Mutating a minibinder against a Rothia DUF3298 domain-containing protein

Target sequence, possibly one domain of the protein: MDVSAAGFTDMQVTAAGETGEYFLHGIFKHMPFSIQLSHPADYHGADFTFVAHTMNRASAYRQDAELFLQNILAENPGALGVSEGDRAPDGPLLSLPEFMFYEGSSWSIVFRESPLPIAEPYGILINFCDSKIIGFEDISGSEEI

Starting binder, 78 residues: SEYYEMSEESKEKREELREYIKSVMPEKRGEGGSSGPFRGFRFYNIEEVLTEEEREEKKRLKEELIASRKEDYERQRQ

The target offers a hydrophobic strand surface around Met100 and Val110, an acidic, proline-rich stretch from Glu113 to Tyr122, and a tail ending at Ile145. The binder meets these with two helices and an intervening loop and short strand. All structures and binding effects here come from computation, with nothing measured. Each mutant is built from, and compared with, the working design, the best binder so far.

The first mutant has tyrosine in place of Arg14, which forms salt bridges with target Glu113 and Glu120, and phenylalanine in place of Ile21, which rests on target Pro121 and Tyr122. The pair is predicted to destabilize the complex greatly, and no reliable binding mode emerges. Losing a positive charge beside the glutamates is a plausible cause.

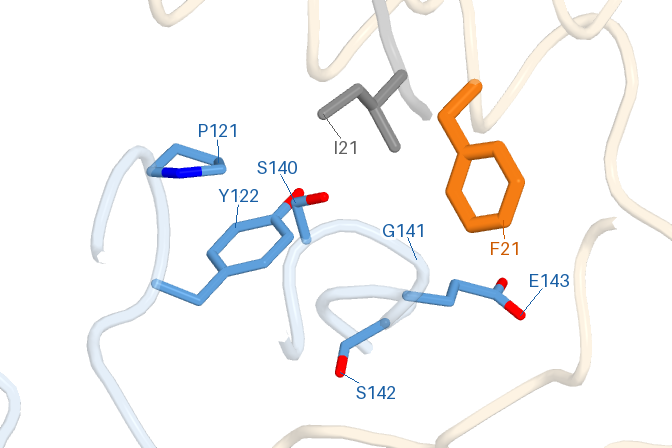
Phenylalanine in place of Ile21 near target Pro121 and Tyr122, with the old side chain gray, the new orange and the target blue. The close-ups each come from a single predicted structure, whose polar contacts are dashed; the text follows the consensus of the predictions, so the two can differ.

Next come asparagine in place of Tyr44, lysine in place of Leu65 and glutamate in place of Arg77. The originals touch, respectively, the target's Glu143, its Glu120, and its Arg87 and Asp90. Strong destabilization is predicted, with no dependable placement. Lost packing or repulsion from Asp90 could each contribute.

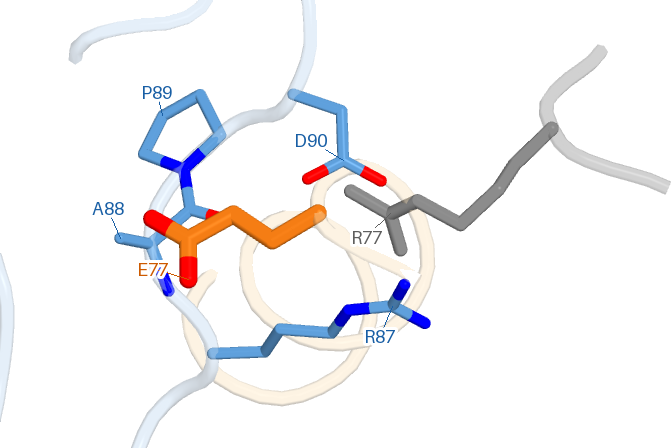
Glutamate in place of Arg77, laid onto the earlier pose, near target Arg87 and Asp90.

Methionine goes in place of both Glu2, which has no steady partner, and Ile66, which lies against target Pro117. Predicted stability is about unchanged, and neither mutation is kept. The binder shifts, with Met2 grazing target Pro92 and Met66 still covering Pro117, which apparently accepts either nonpolar side chain.

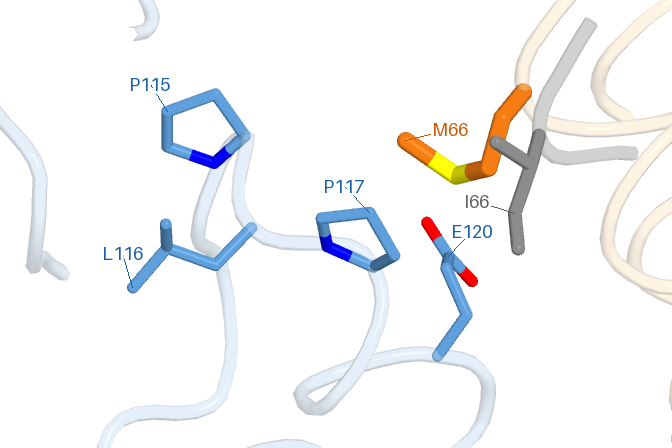
Methionine in place of Ile66 beside target Pro117 and Glu120.

The following mutant has lysine in place of Arg18, proline in place of Phe38 and serine in place of Gly40. Arg18 touches target Pro121 and Tyr122 but sits near the like-charged target Arg112. In the binder's loop, Phe38 covers target Met100, Val110 and Leu125, and Gly40 pairs with the backbone of target Ile145. Together the mutations are predicted to stabilize the complex, and all enter the working design. Lys18 keeps the packing without the close like charge, Pro38 has no lasting contact, and Ser40 brushes target Met100 and Tyr102. The binder shifts, bringing its Phe41 and Phe43 onto Met100 or Val110. Charge relief and this repacking may both help.

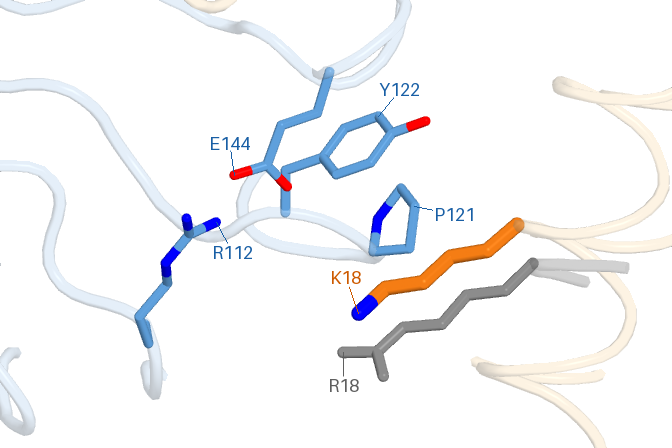
Lysine in place of Arg18 near target Arg112, Pro121 and Tyr122.

Glutamine in place of Tyr3, which touches target Ser95, is combined with tyrosine in place of Arg14, the partner of target Glu113 and Glu120, and leucine in place of Phe43, which packs against target Val110, Tyr122, Ile139 and Glu144. The complex is predicted to be far less stable, and the binder finds no convincing position. Removing salt bridges and an aromatic anchor together probably costs too much.

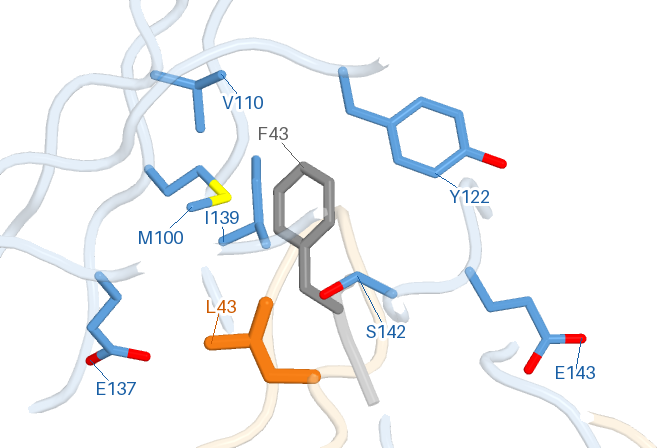
Leucine in place of Phe43 among target Val110, Tyr122 and Ile139.

Another mutant carries lysine in place of Arg14, histidine in place of Phe41 and tryptophan in place of Leu65. Arg14 bridges the same glutamates, Phe41 covers target Phe23, Ser34, Met100 and Tyr102, and Leu65 touches target Glu120. These mutations are predicted to destabilize the complex severely, leaving its geometry uncertain. Retaining the charge at 14 does not rescue the set; histidine may be too polar for its patch, or tryptophan too bulky.

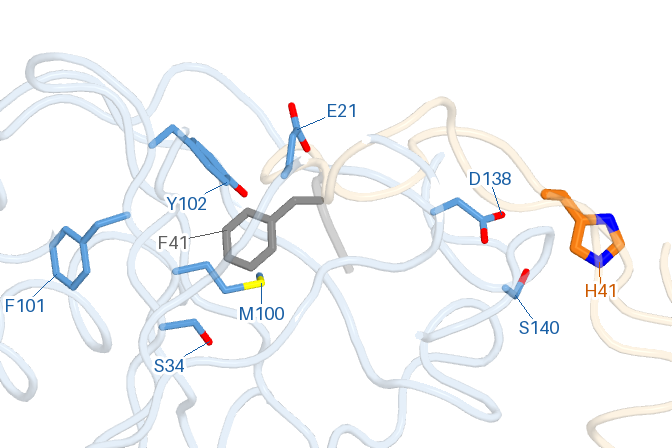
Histidine in place of Phe41, laid onto the earlier pose, near target Met100 and Tyr102.

Proline in place of Ser35, a loop residue without steady contacts, accompanies arginine in place of Lys62, which hydrogen-bonds to target Ser140. The prediction is a more stable complex, so both are kept. Arg62 retains Ser140 and adds hydrogen bonds to the backbone of target Pro117 and Glu120, as its branched tip allows. Pro35 makes no lasting contact but may stiffen the loop, so the credit cannot be divided.

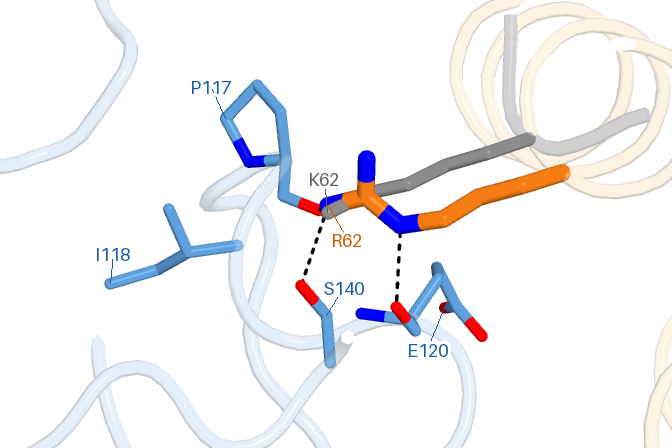
Arginine in place of Lys62 near target Pro117, Glu120 and Ser140.

Next are arginine in place of the binder's Ile21, now against target Glu143, and tyrosine in place of Phe43, seated among target Met100, Tyr122, Ile139, Ser142 and Glu144. A large destabilization is predicted. Yet Arg21 hydrogen-bonds to the backbone of target Ser140 and Ser142, and Tyr43 to target Arg112 and Glu144. Burying polar groups may cost more than these bonds repay, and the binder's Arg29 also loses its salt bridge to Glu143.

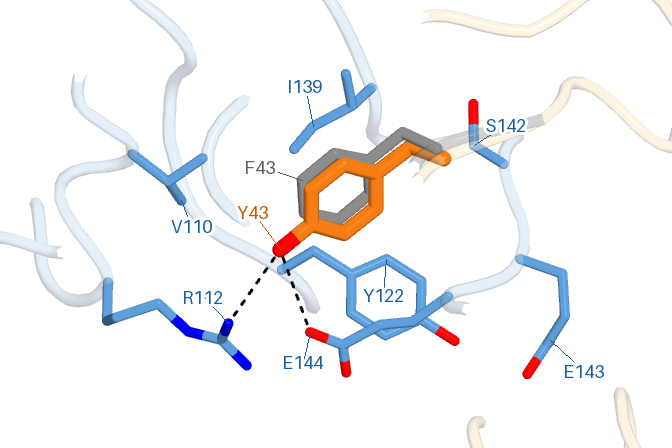
Tyrosine in place of Phe43 near target Arg112, Tyr122 and Glu144.

Valine in place of Phe43, in that same pocket, is paired with lysine in place of Arg62, which bonds to target Pro117, Glu120 and Ser140. This is predicted to destabilize the complex markedly. In a shifted pose, Val43 only skims target Asp138, Ile139 and Ser142, while Lys62 holds just Glu120. Valine seems too small to fill the pocket.

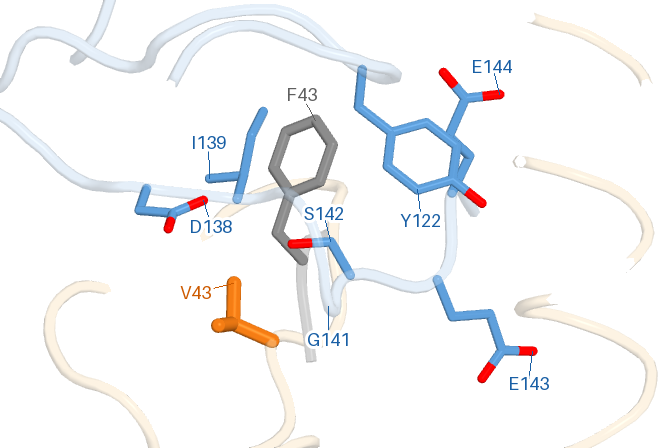
Valine in place of Phe43 near target Tyr122, Ile139 and Ser142.

Lysine goes in place of Arg42, which pairs with target Glu144 and Ile145, and phenylalanine in place of Tyr44, which touches target Thr19, Glu21, Glu143 and Ile145. Predicted stability barely moves, and the working design stands. Lys42 keeps the Glu144 salt bridge, and both residues keep their backbone pairing with the target's tail. Phe44 loses the hydrogen bond to Glu21, suggesting that the hydroxyl is dispensable.

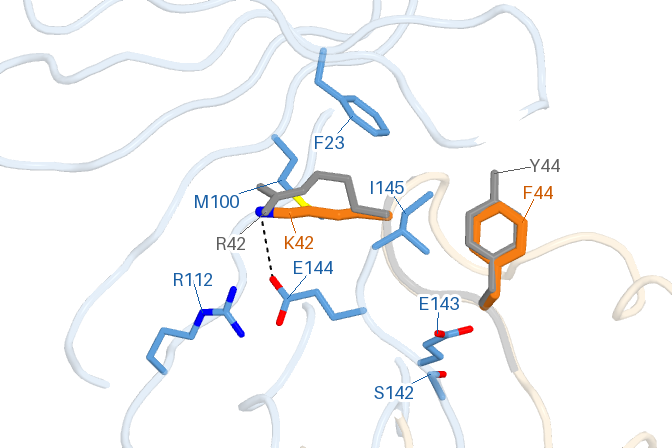
Lysine in place of Arg42 and phenylalanine in place of Tyr44 along target Glu143, Glu144 and Ile145.

Tyrosine in place of Lys18, which lies on target Pro121 and Tyr122, comes with lysine in place of Arg77, the neighbor of target Arg87 and Asp90. The pair is predicted to leave stability about the same and is not adopted. Tyr18 keeps the packing and bonds to the Pro121 backbone, while Lys77 disengages. Perhaps repulsion from Arg87 was already offsetting the Asp90 salt bridge.

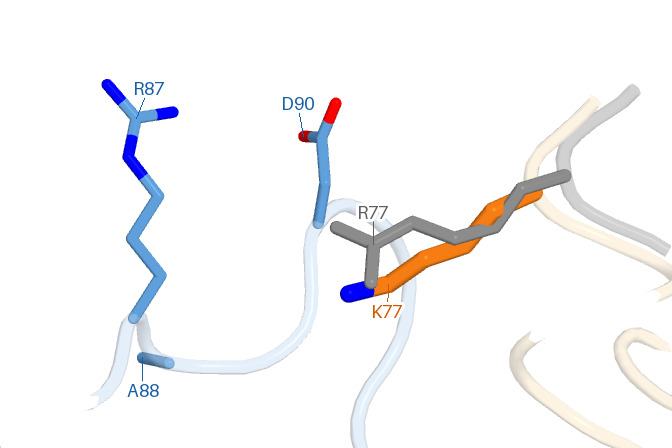
Lysine in place of Arg77 near target Arg87 and Asp90.

In the binder's second helix, phenylalanine goes in place of Leu65, which touches target Glu120 and Pro121, and arginine in place of Tyr73, which rests on target Pro115. The mutations are predicted to destabilize the complex sharply, with no trustworthy pose. A ring may crowd position 65, and arginine may cover a proline less well than tyrosine does.

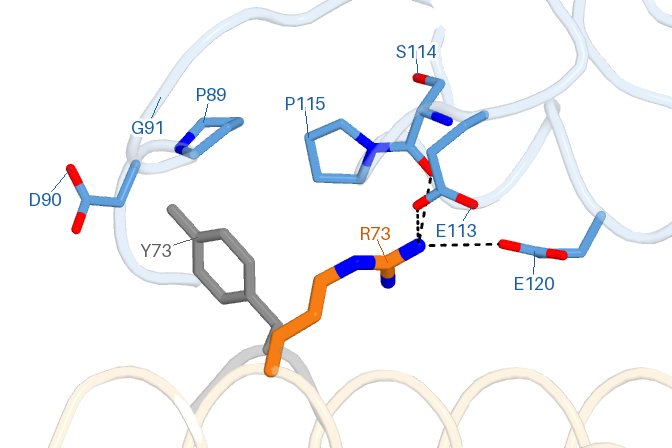
Arginine in place of Tyr73 near target Pro89 and Pro115.

Leucine in place of Tyr4, which touches target Pro92 and Pro115 and bonds to the Pro92 backbone, joins valine in place of Phe43, by target Met100 and Ile139. A much less stable complex is predicted, without a settled arrangement. Valine again probably underfills the pocket, obscuring the effect of Leu4.

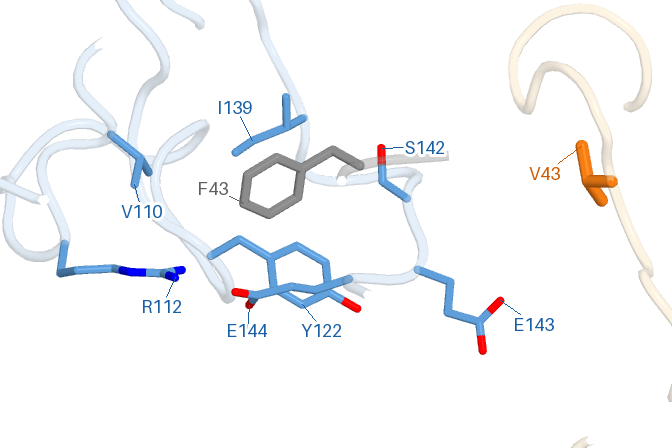
Valine in place of Phe43, laid onto the earlier pose, near target Val110, Tyr122 and Ile139.

The next mutant has asparagine in place of Tyr4, leucine in place of Arg14 and arginine in place of Phe43, whose target partners include Pro92, Glu113 and Ile139, respectively. It is predicted to destabilize the complex heavily. The binder shifts, Asn4 lets go, and Leu14 touches only target Pro121. Arg43 reaches target Tyr102 and Glu137, but these polar links apparently cannot replace the lost packing and salt bridges.

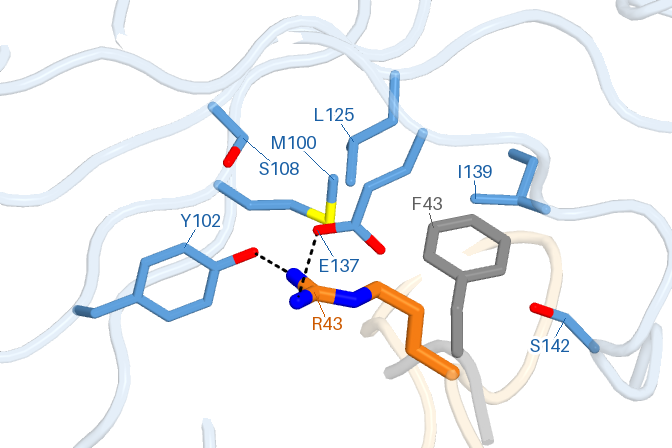
Arginine in place of Phe43 near target Tyr102 and Glu137.

Glycine goes in place of both Asn45, which grazes target Gly141 and Ser142, and Arg62, bonded to target Pro117, Glu120 and Ser140, with glutamine in place of Arg77, the partner of target Asp90. The predicted destabilization is large. The binder sits differently, with Gly45 brushing target Asp138 and the other two disengaged. Flexible glycines may loosen its strand and helix.

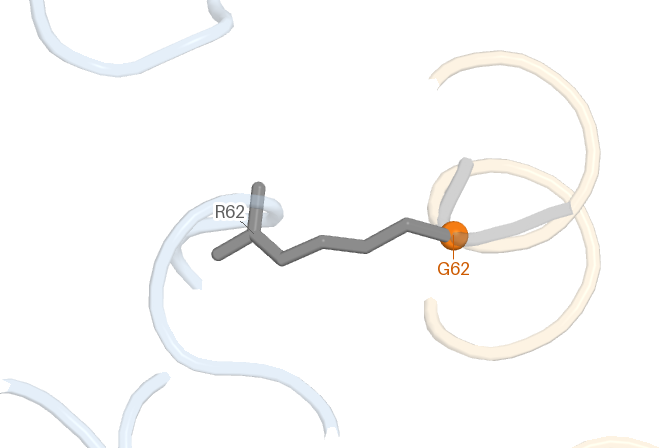
Glycine in place of Arg62, with the old binder laid onto the new pose and no target residue close enough to draw.

Alanine goes in place of Pro26 and Glu71, helical residues with no steady hold on the target. The mutations are predicted to stabilize the complex and join the working design. Neither alanine engages the target, although the binder's Tyr3 gains target Glu113 and its Tyr4 gains target Gly91. Contacts do not clearly explain the result; alanine may simply favor the helices.

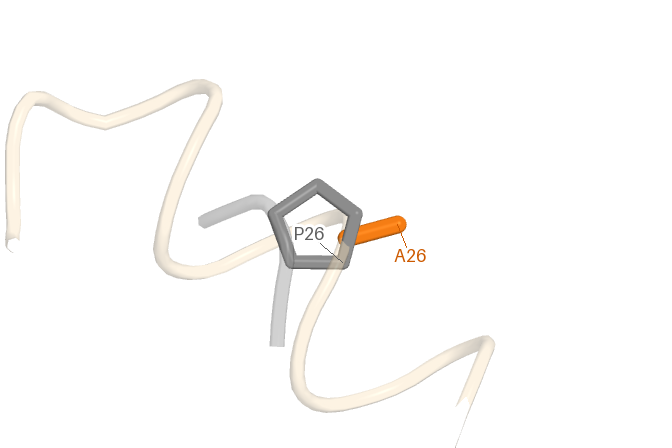
Alanine in place of Pro26, with no target residue close enough to draw.

Aspartate in place of Lys18, on target Pro121 and Tyr122, is tried with tryptophan in place of Arg69, which forms salt bridges with target Glu113 and Glu120. The complex is predicted to be strongly destabilized, and no credible pose remains. Both mutations make the binder more negative, which likely suits this acidic surface poorly.

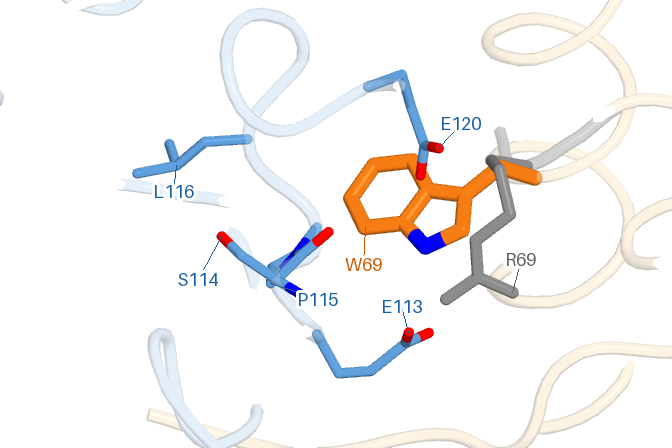
Tryptophan in place of Arg69, laid onto the earlier pose, near target Glu113 and Glu120.

Isoleucine goes in place of both Phe43, in its pocket, and Arg62, bonded to the backbone of target Pro117 and Glu120, with glutamine in place of Arg77, which contacts target Arg87, Ala88 and Asp90. Major destabilization is predicted. In a shifted pose, Ile43 keeps only target Ile139, Ile62 rests on Pro117, and Gln77 detaches. The poorly filled pocket is again a likely cause.

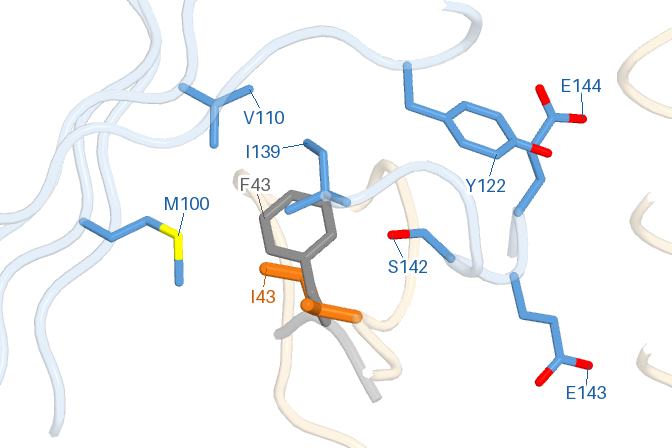
Isoleucine in place of Phe43 near target Met100, Tyr122 and Ile139.

Tyrosine in place of Phe41, which covers target Phe23, Ser34, Gln36, Met100 and Tyr102, is combined with serine in place of Arg62, bonded to the backbone of target Pro117 and Glu120. Predicted stability is essentially unchanged, and neither is kept. Tyr41 retains most of the packing and hydrogen-bonds to target Ser34 and Gln36, while Ser62 loses contact. Either the effects cancel or the Arg62 bonds matter only modestly.

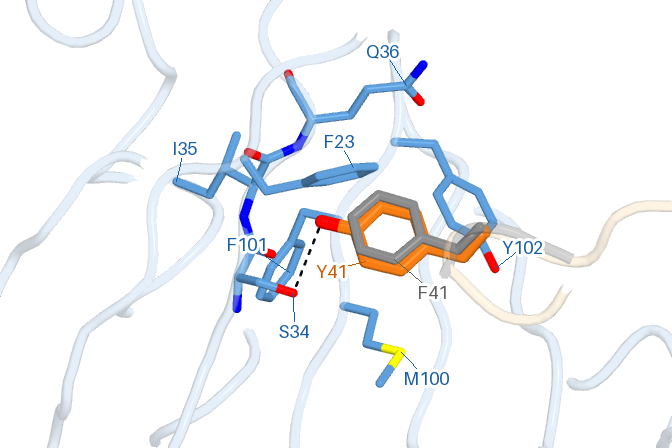
Tyrosine in place of Phe41 near target Phe23, Ser34, Gln36 and Tyr102.

The best design overall carries Lys18, Ala26, Pro35, Pro38, Ser40, Arg62 and Ala71. It is predicted to form a far more stable complex than the starting binder, with a confidently modelled interface.

Final binder: SEYYEMSEESKEKREELKEYIKSVMAEKRGEGGSPGPPRSFRFYNIEEVLTEEEREEKKRLREELIASRKADYERQRQ

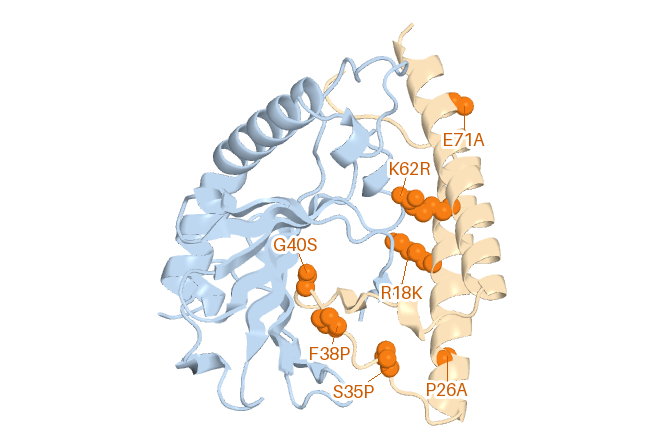
The whole final complex, target pale blue and binder pale orange, with side chains that differ from the start as orange spheres.

For this target, the predictions favor phenylalanine at binder position 43, against target Met100, Tyr122 and Ile139, and phenylalanine or tyrosine at 41, over target Phe23 and Tyr102. Binder positions 42, 44 and 46 pair with the backbone of the target's tail. Arginines at 14 and 69 suit target Glu113 and Glu120, while Tyr4, Leu65 and Tyr73 of the binder cover the target's prolines. Lysine or tyrosine can serve at 18, and arginine at 62 appears useful but replaceable.

The predictions argue against smaller or more polar side chains at 43, giving up the arginines at 14 or 69, bulk or charge at 65, acidic residues facing the target's carboxylates, and glycines within the binder's helix or strand. Every mutant changes several positions, so these preferences remain inferences, firmest for Phe43 and Arg14, whose replacement always accompanies a large predicted loss of stability.